# Side-chain swaps in a minibinder against an HTH arsR-type domain-containing protein

Our target was an HTH arsR-type domain-containing protein.

Target sequence: MSSFDIDKLDDVIHSRLRLGIMTLLADSEAETFNALKEALKATQGNLSIQLRKLEEAGYVSIDKQIVSRKTLTTARLTPEGRKAFDAYLEALYSMVGRKPD

Starting binder, 78 residues: SKSKEDRDKLRKKLRKVLKELIKILKTSKKEKRELMELIKDMDEEDREKIEKEFKKKRRKEIVDLFNELVDVIYLVSN

Co-folded model of the target and the binder:
């Protein structure tokens, strides 16, 4: 009998903002910093921190380019990040079980 | 406090939202490709506008599903 055990979820992904980042990148593969900020209604500081945590885990790569004298920051889902996100969803799915009792 | 019936309803909702999110994530690239083929003979400006609106709409759909997912995860966890 399955139970809902939050400790089995990937702690790097199991955060409102980090899960949102991973979900959007799973769809688009890459997003600019500003697109993520707007879509997730995040503050610049918090988004920057959470992207760094995802990068440190190897789930996201960050590219910075200078375009028209401004920094363009792009986050991209890595193959490892894709695998981790799919595993996170699978873990969630197994917890809500086909037979709850 | 929640009854067993209430917990079962929340788990069914979580499963439904999760399945819907997985489905949209799996089909999104194909749907975009089909749209771009449909409009390929339009002027570049019109194609760019339509592509931008598709991406905006898809992003909103995903964010809405994501927000629902997180809310239900919280409720199931408590």
């Amino acid at each position: 009998m399955s139970s809902f055990d939050i400790d089995k979820l990937d702690d790097v992904i199991h955060s409102r903002l980090r899960l949102g980042i991973m979900t959007l990148l799973a769809d688009s593969e890459a997003e600019t910093f500003n697109a993520l900020k707007e879509a997730l209604k995040a503050t610049q500081g918090n988004l920057s921190i959470q992207l760094r945590k995802l990068e440190e885990a190897g789930y996201v790569s960050i590219d910075k380019q200078i375009v028209s004298r401004k920094t363009l920051t792009t986050a991209r889902l890595t193959p490892e990040g894709r695998k981790a996100f799919d595993a996170y969803l699978e873990a969630l799915y197994s917890m809500v079980g086909r037979k709850p009792d | 406090s929640k009854s067993k019936e209430d917990r079962d309803k929340l788990r069914k909702k979580l499963r439904k939202v999760l399945k819907e999110l997985i489905k949209i994530l799996k089909t999104s690239k194909k749907e975009k490709r089909e749209l771009m083929e449909l409009i390929k003979d339009m002027d570049e400006e019109d194609r760019e506008k339509i592509e931008k609106e598709f991406k905006k709409k898809r992003r909103k759909e995903i964010v809405d599903l994501f927000n629902e997912l997180v809310d239900v995860i919280y409720l199931v966890s408590n």

Nobody measured binding here; every structure and effect I describe is a computed prediction.

## Tyr74Glu and Ser77Glu

We begin with Tyr74Glu and Ser77Glu, which made the binder bind about the same in the prediction. In its second helix, Glu74 gained a salt bridge to target Arg16, while Glu77 packed against target Phe4 and hydrogen-bonded to His14. New contacts brought no clear gain, so the template, our best design so far, remained the starting binder.

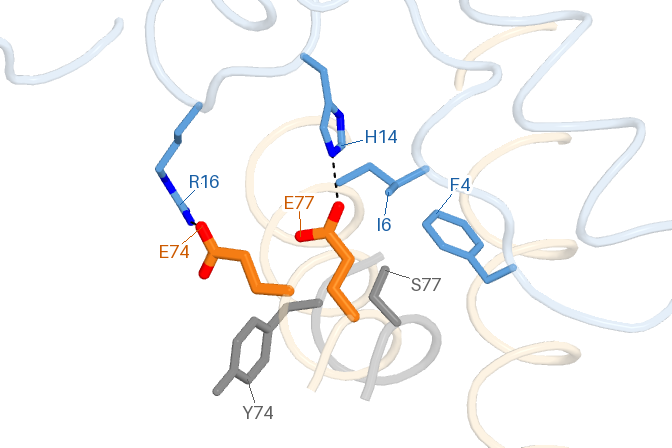
Ser77Glu and Tyr74Glu near target Phe4, Ile6, His14 and Arg16, with old side chains gray, new ones orange and target residues blue. Dashes in these pictures mark polar contacts in a single prediction; the discussion ignores those that don't recur across predictions.

## Lys56Arg and Glu68Lys

The complex bearing Lys56Arg and Glu68Lys was predicted to be tighter, and this mutant became the template. Neither position touched the target steadily, before or after. Binder Arg58, however, gained a salt bridge to target Asp27, and binder Ser28 packed against that same aspartate. Any benefit was presumably indirect.

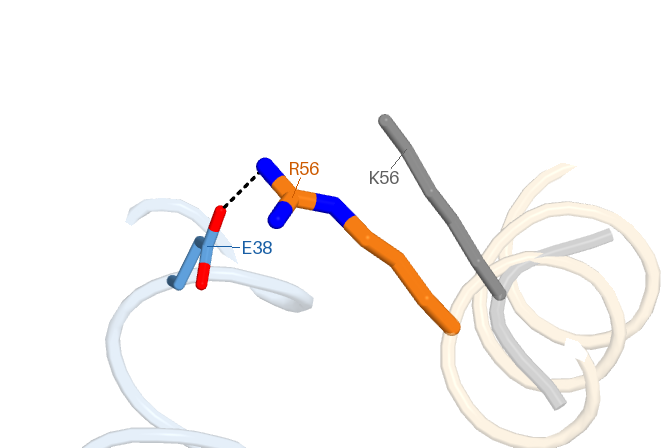
Lys56Arg beside target Glu38.

## Leu14Ile, Arg59Ile, Ile62His and Val63Met

Leu14Ile, Arg59Ile, Ile62His and Val63Met left a much weaker predicted binder, with no reliable placement on the target. In the template, positions 59, 62 and 63 all met target Leu24, and Arg59 paired with target Glu31. Disturbing that whole cluster may have been too much.

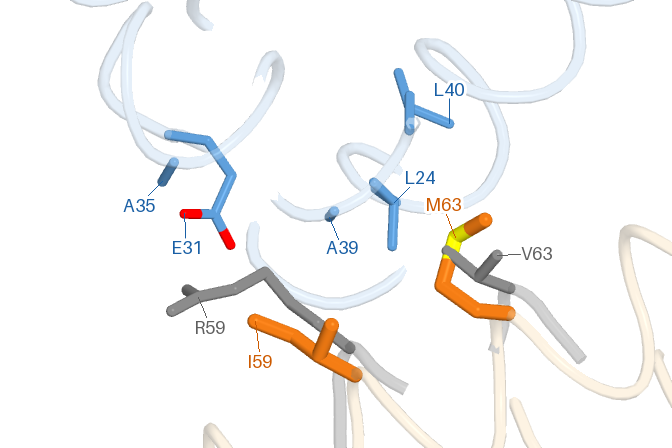
Arg59Ile and Val63Met with target Leu24, Glu31, Ala35, Ala39 and Leu40.

## Lys4Tyr, Arg15Ala, Leu25Gln and Val70Leu

With Lys4Tyr, Arg15Ala, Leu25Gln and Val70Leu, the binder was expected to bind far less avidly. Ala15 lost arginine's hydrogen bond to the backbone of target Val96, and polar Gln25 only grazed target Phe85, where leucine had packed. Tyr4 made no steady contact, and Leu70 still met target Arg16. I suspect the thinner packing along the first helix.

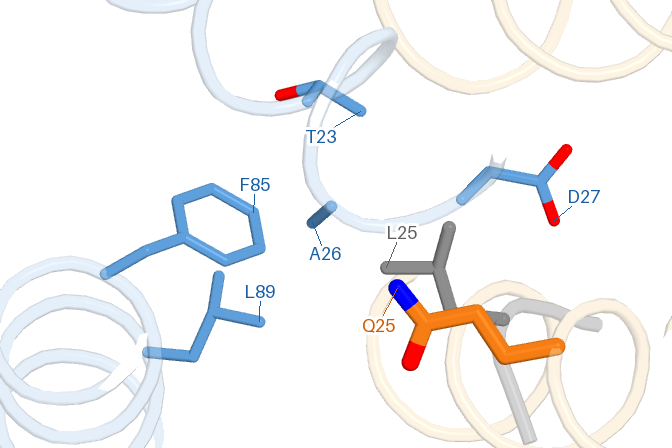
Leu25Gln with target Thr23, Ala26, Asp27, Phe85 and Leu89.

## Arg11Asn, Leu25Arg, Arg59Lys and Asp71His

Next came Arg11Asn, Leu25Arg, Arg59Lys and Asp71His, which badly hurt predicted binding. Asn11 still touched target Val96. Arg25 traded packing for a salt bridge to target Asp86, Lys59 kept only its bridge to target Glu31, and His71 lost the bridge to target Arg16. One new charge pair apparently could not cover those losses.

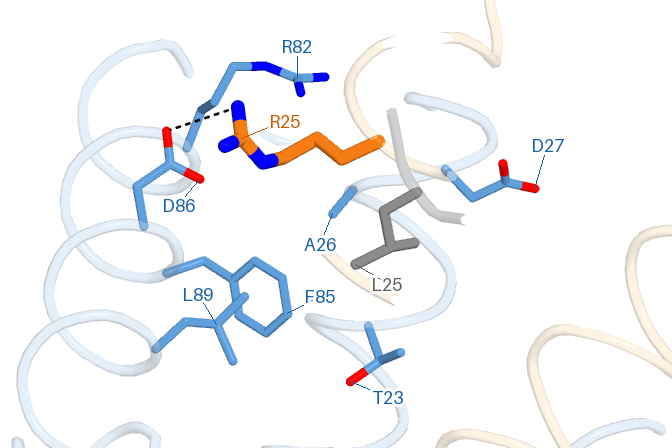
Leu25Arg with target Asp27, Arg82, Phe85 and Asp86.

## Lys19Ile, Ile62Tyr, Val63Trp and Val76Ile

Lys19Ile, Ile62Tyr, Val63Trp and Val76Ile strongly disfavored binding in the model, which gave no trustworthy complex. Ile62 and Val63 had fitted against target Leu24, so two large rings may have crowded that surface. The other swaps altered residues that had touched target Tyr93 and Phe4, and may also have mattered.

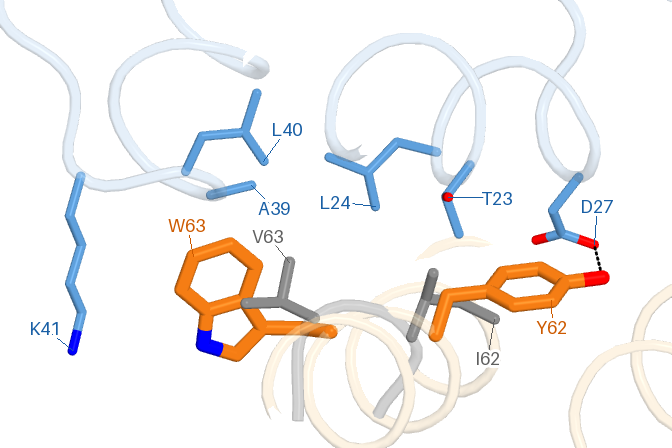
Val63Trp and Ile62Tyr with target Thr23, Leu24, Asp27, Ala39 and Leu40.

## Leu14Ile and Leu21Arg

Leu14Ile with Leu21Arg made the binder bind far worse, as computed. Ile14 kept target Val96 but lost Phe4. Arg21 left target Thr23 for Phe85 and Leu89, and binder Leu25 lost its hold on that phenylalanine. Putting a charge among hydrophobic side chains was plausibly costly.

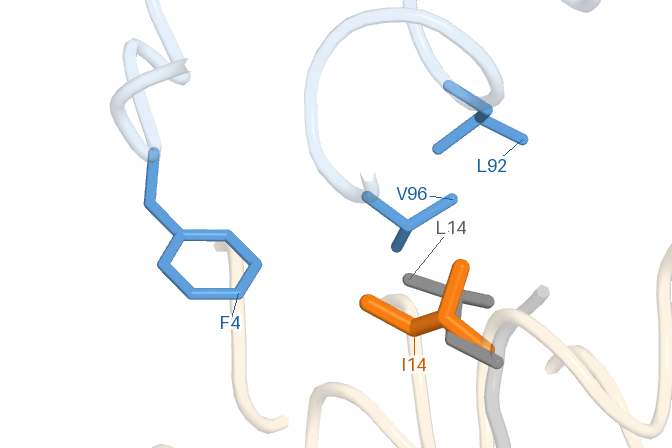
Leu14Ile with target Phe4, Leu92 and Val96.

## Lys19Asn, Val70Leu, Asp71Pro and Ile73Pro

The complex with Lys19Asn, Val70Leu, Asp71Pro and Ile73Pro was predicted to be looser, and the binder shifted position. Asn19 hardly reached target Tyr93. Leu70 stayed on target Arg16, but the prolines gave up the salt bridge to it and the packing on target Leu92. Proline lacks the amide hydrogen a helix needs, so the second helix probably suffered.

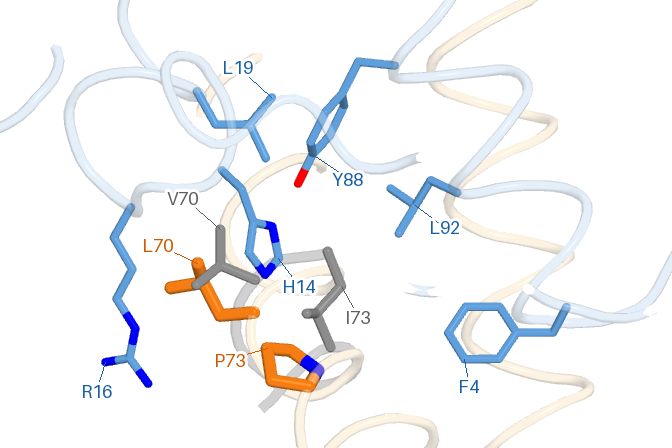
Ile73Pro and Val70Leu with target Phe4, Arg16, Leu19 and Leu92.

## Leu18Ile and Lys19Thr

Leu18Ile and Lys19Thr left an about equally good predicted binder, and the template stood. Ile18 covered target Leu92 and Tyr93 as leucine had, while Thr19 replaced packing on that tyrosine with a hydrogen bond. This patch seemed to accept modest reshaping.

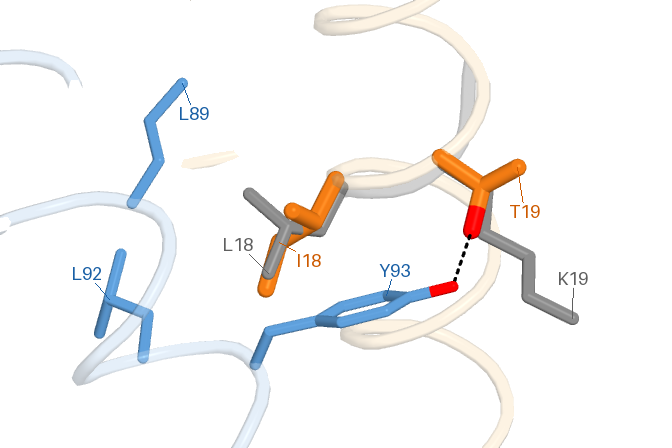
Leu18Ile and Lys19Thr with target Leu89, Leu92 and Tyr93.

## Arg15Trp, Leu21Met, Ser28Glu and Arg59Pro

The mutant with Arg15Trp, Leu21Met, Ser28Glu and Arg59Pro was expected to bind far less avidly, and could not be placed with confidence. All four original residues had touched the target. Ser28 had hydrogen-bonded to target Asp27, which glutamate might repel, and Pro59 put a helix breaker where arginine had paired with target Glu31.

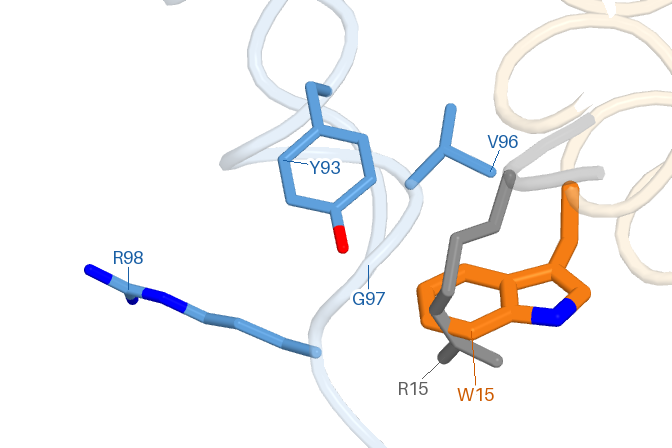
Arg15Trp with target Tyr93, Val96, Gly97 and Arg98.

## Arg11Tyr and Val76Asn

We then had Arg11Tyr and Val76Asn, which hurt predicted binding. Tyr11 packed against target Val96, as arginine had, but Asn76 lost valine's contact with target Phe4. A polar amide is a poor partner for that ring, which may explain the decline.

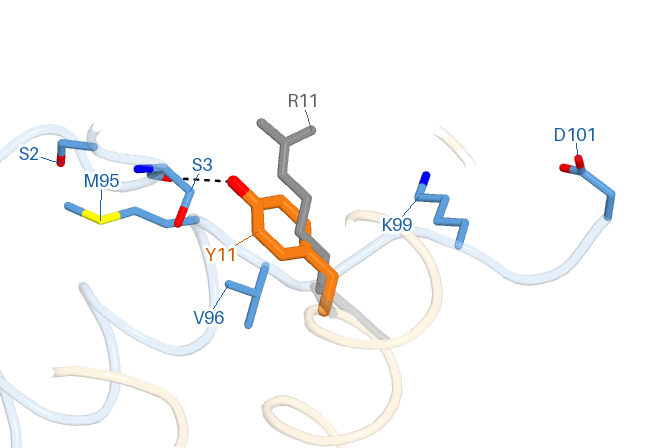
Arg11Tyr with target Ser3, Met95 and Val96.

## Arg11Met and Arg59His

Arg11Met and Arg59His had a roughly neutral influence on modelled binding, so neither was kept. Met11 added target Phe4 to its Val96 contact. His59 still packed on target Leu24 and Ala39, and held Glu31 through a hydrogen bond. The salt bridge itself seemed dispensable here.

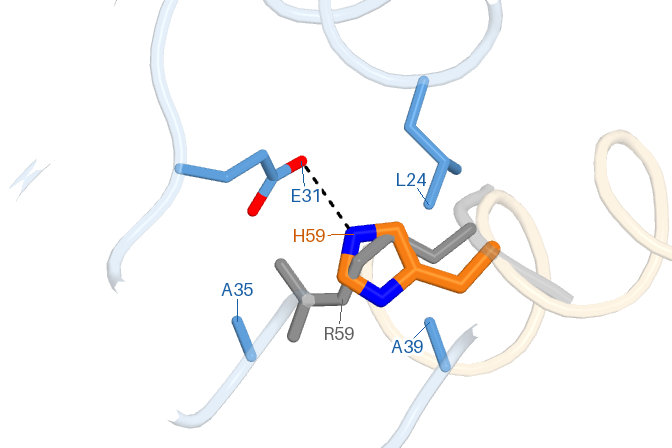
Arg59His with target Leu24, Glu31, Ala35 and Ala39.

## Arg59Ser and Asp71Gly

Arg59Ser and Asp71Gly made the binder bind worse in the prediction. Short Ser59 only brushed target Leu24, and Gly71 could not pair with target Arg16. Binder Lys55 picked up target Glu31, but binder Arg58 let go of target Asp27, so the rearrangement apparently fell short.

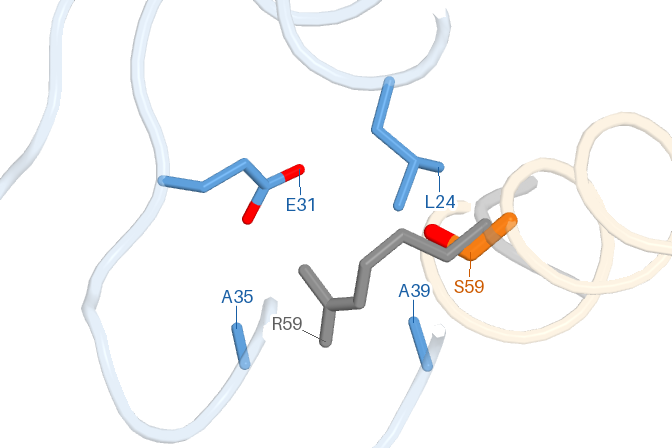
Arg59Ser with target Leu24, Glu31, Ala35 and Ala39.

## Arg59Gln, Phe66Leu, Asn67Pro and Ser77Ala

The complex bearing Arg59Gln, Phe66Leu, Asn67Pro and Ser77Ala was computed to be much looser. Gln59 kept target Leu24 and Glu31 but lost Ala35 and Ala39. Leu66 moved off target Arg16 and Leu19 toward Thr23, and Ala77 made scant contact. Pro67 lost the hydrogen bond to target Arg16 and may have strained the helix.

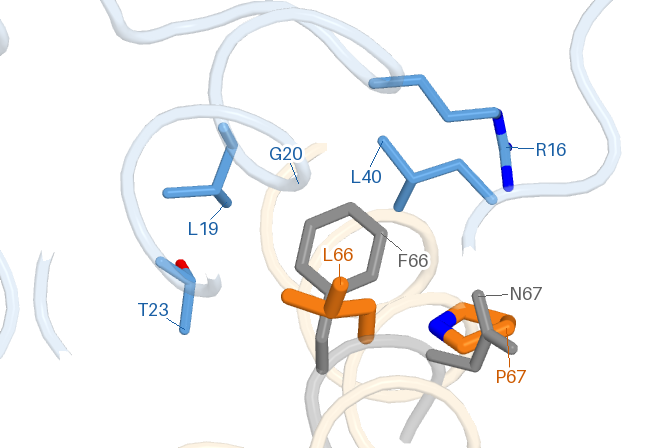
Phe66Leu and Asn67Pro with target Arg16, Leu19, Gly20 and Thr23.

## Arg11Tyr, Arg15Leu, Phe66Val and Ser77Glu

Arg11Tyr, Arg15Leu, Phe66Val and Ser77Glu left a stronger predicted binder, and all four entered the template. Tyr11 hydrogen-bonded to target Ser3 and the Phe4 backbone. Leu15 traded a backbone hydrogen bond for broader packing across target Tyr93, Val96 and Gly97. Smaller Val66 sat on target Leu19 and Thr23, perhaps letting binder Val63 reach target Leu40. Glu77 engaged target Phe4, Ile6 and His14.

Remember that Tyr11 and Glu77 had each appeared earlier without a gain. We can credit only the combination.

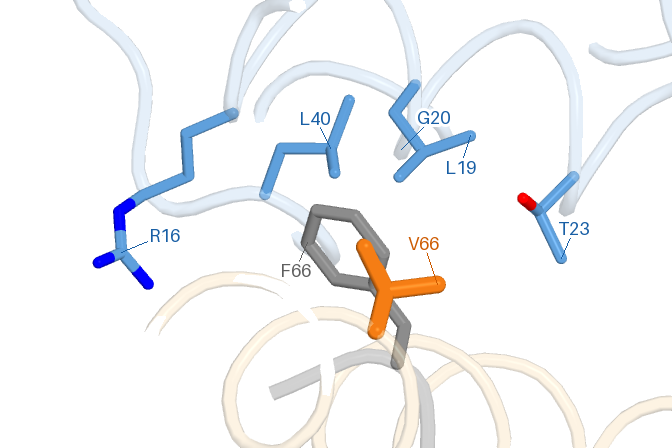
Phe66Val with target Arg16, Leu19, Gly20, Thr23 and Leu40.

## Val17Ala and Ile73Leu

With Val17Ala and Ile73Leu, the binder was expected to bind about as avidly as the template, which we retained. Position 17 made no steady target contact either way, and Leu73 preserved the hydrophobic packing on target Phe4 and Leu92.

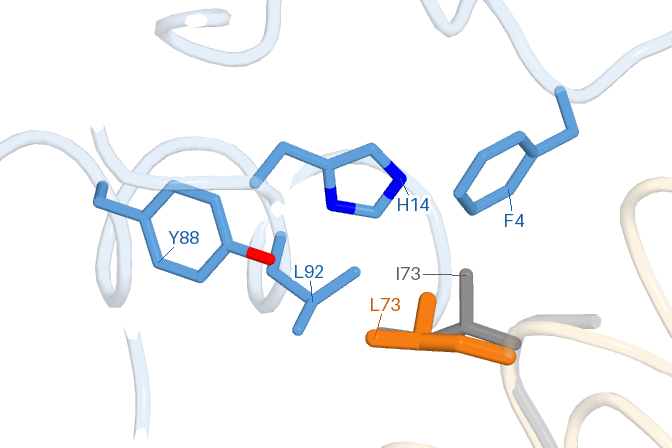
Ile73Leu with target Phe4, His14, Tyr88 and Leu92.

## Tyr11Phe, Arg59Phe, Val66His and Ile73Phe

Then came Tyr11Phe, Arg59Phe, Val66His and Ile73Phe, which sharply hurt predicted binding. Without the hydroxyl, Phe11 lost both hydrogen bonds, and Phe59 could only pack against target Glu31. His66 bonded to the backbone of target Arg16 but left Thr23, while Phe73 exchanged target Phe4 for His14. Lost polar contacts and added bulk may both have contributed.

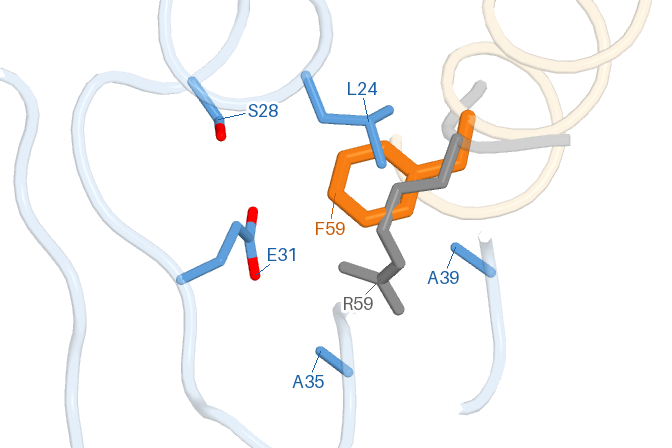
Arg59Phe with target Leu24, Glu31, Ala35 and Ala39.

## Leu14Ala and Ile62Leu

Leu14Ala and Ile62Leu had little influence on computed binding and were not kept. Ala14 still reached target Val96, and Leu62 matched isoleucine's contacts with target Thr23, Leu24 and Asp27. Binder Tyr11 lost its bond to target Ser3 at no evident cost.

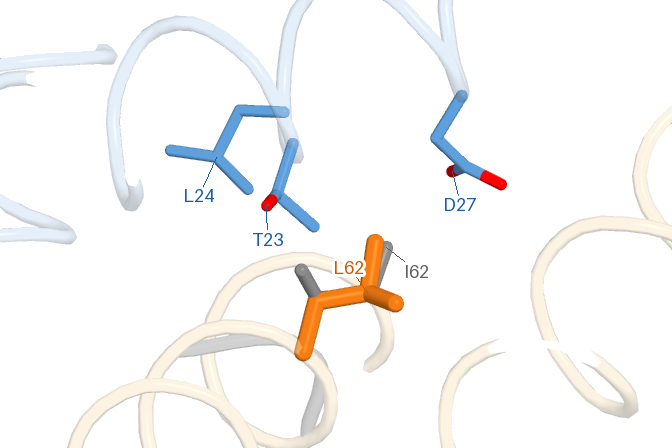
Ile62Leu with target Thr23, Leu24 and Asp27.

## What this target wants from a binder

The best design carried Arg11Tyr, Arg15Leu, Lys56Arg, Phe66Val, Glu68Lys and Ser77Glu. It was predicted to bind better than the start, through a confidently modelled interface.

Final sequence: SKSKEDRDKLYKKLLKVLKELIKILKTSKKEKRELMELIKDMDEEDREKIEKEFKRKRRKEIVDLVNKLVDVIYLVEN

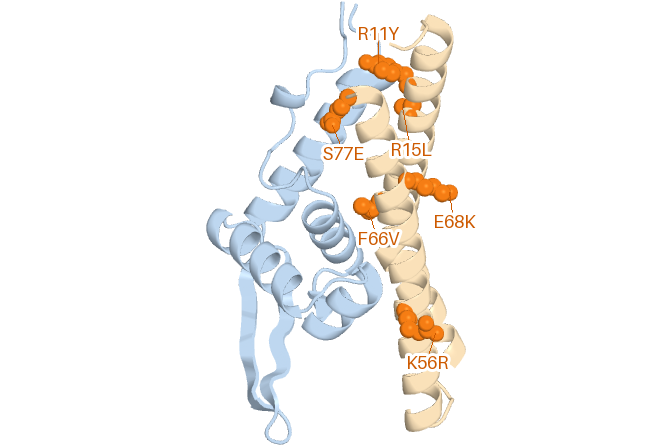
The whole final complex, with the target pale blue, the binder pale orange and side chains that differ from the start as orange spheres.

Swaps always came in groups, so my advice on single positions is inference. On the binder's first helix, the predictions favored Tyr11 and aliphatic residues at 15 and 18 around target Val96, Tyr93 and Leu92, with leucines at 21 and 25 against target Thr23 and Phe85. On the second, they favored modest hydrophobic side chains: isoleucine or leucine at 62 and 73, and valine at 63, 66 and 76, covering target Leu19, Thr23, Leu24 and Phe4.

The favored polar partners were binder Ser28 and Arg58 for target Asp27, binder Asn67 and Asp71 for target Arg16, and binder Glu77 for target His14. Position 59 fared best with arginine or histidine, which both packed on target Leu24 and Ala39 and bonded to Glu31.

The predictions argued against helical prolines, bulky rings at 62 and 63, polar or charged residues at 21, 25 and 76, and removing Asp71. Extra salt bridges alone did not guarantee tighter predicted binding.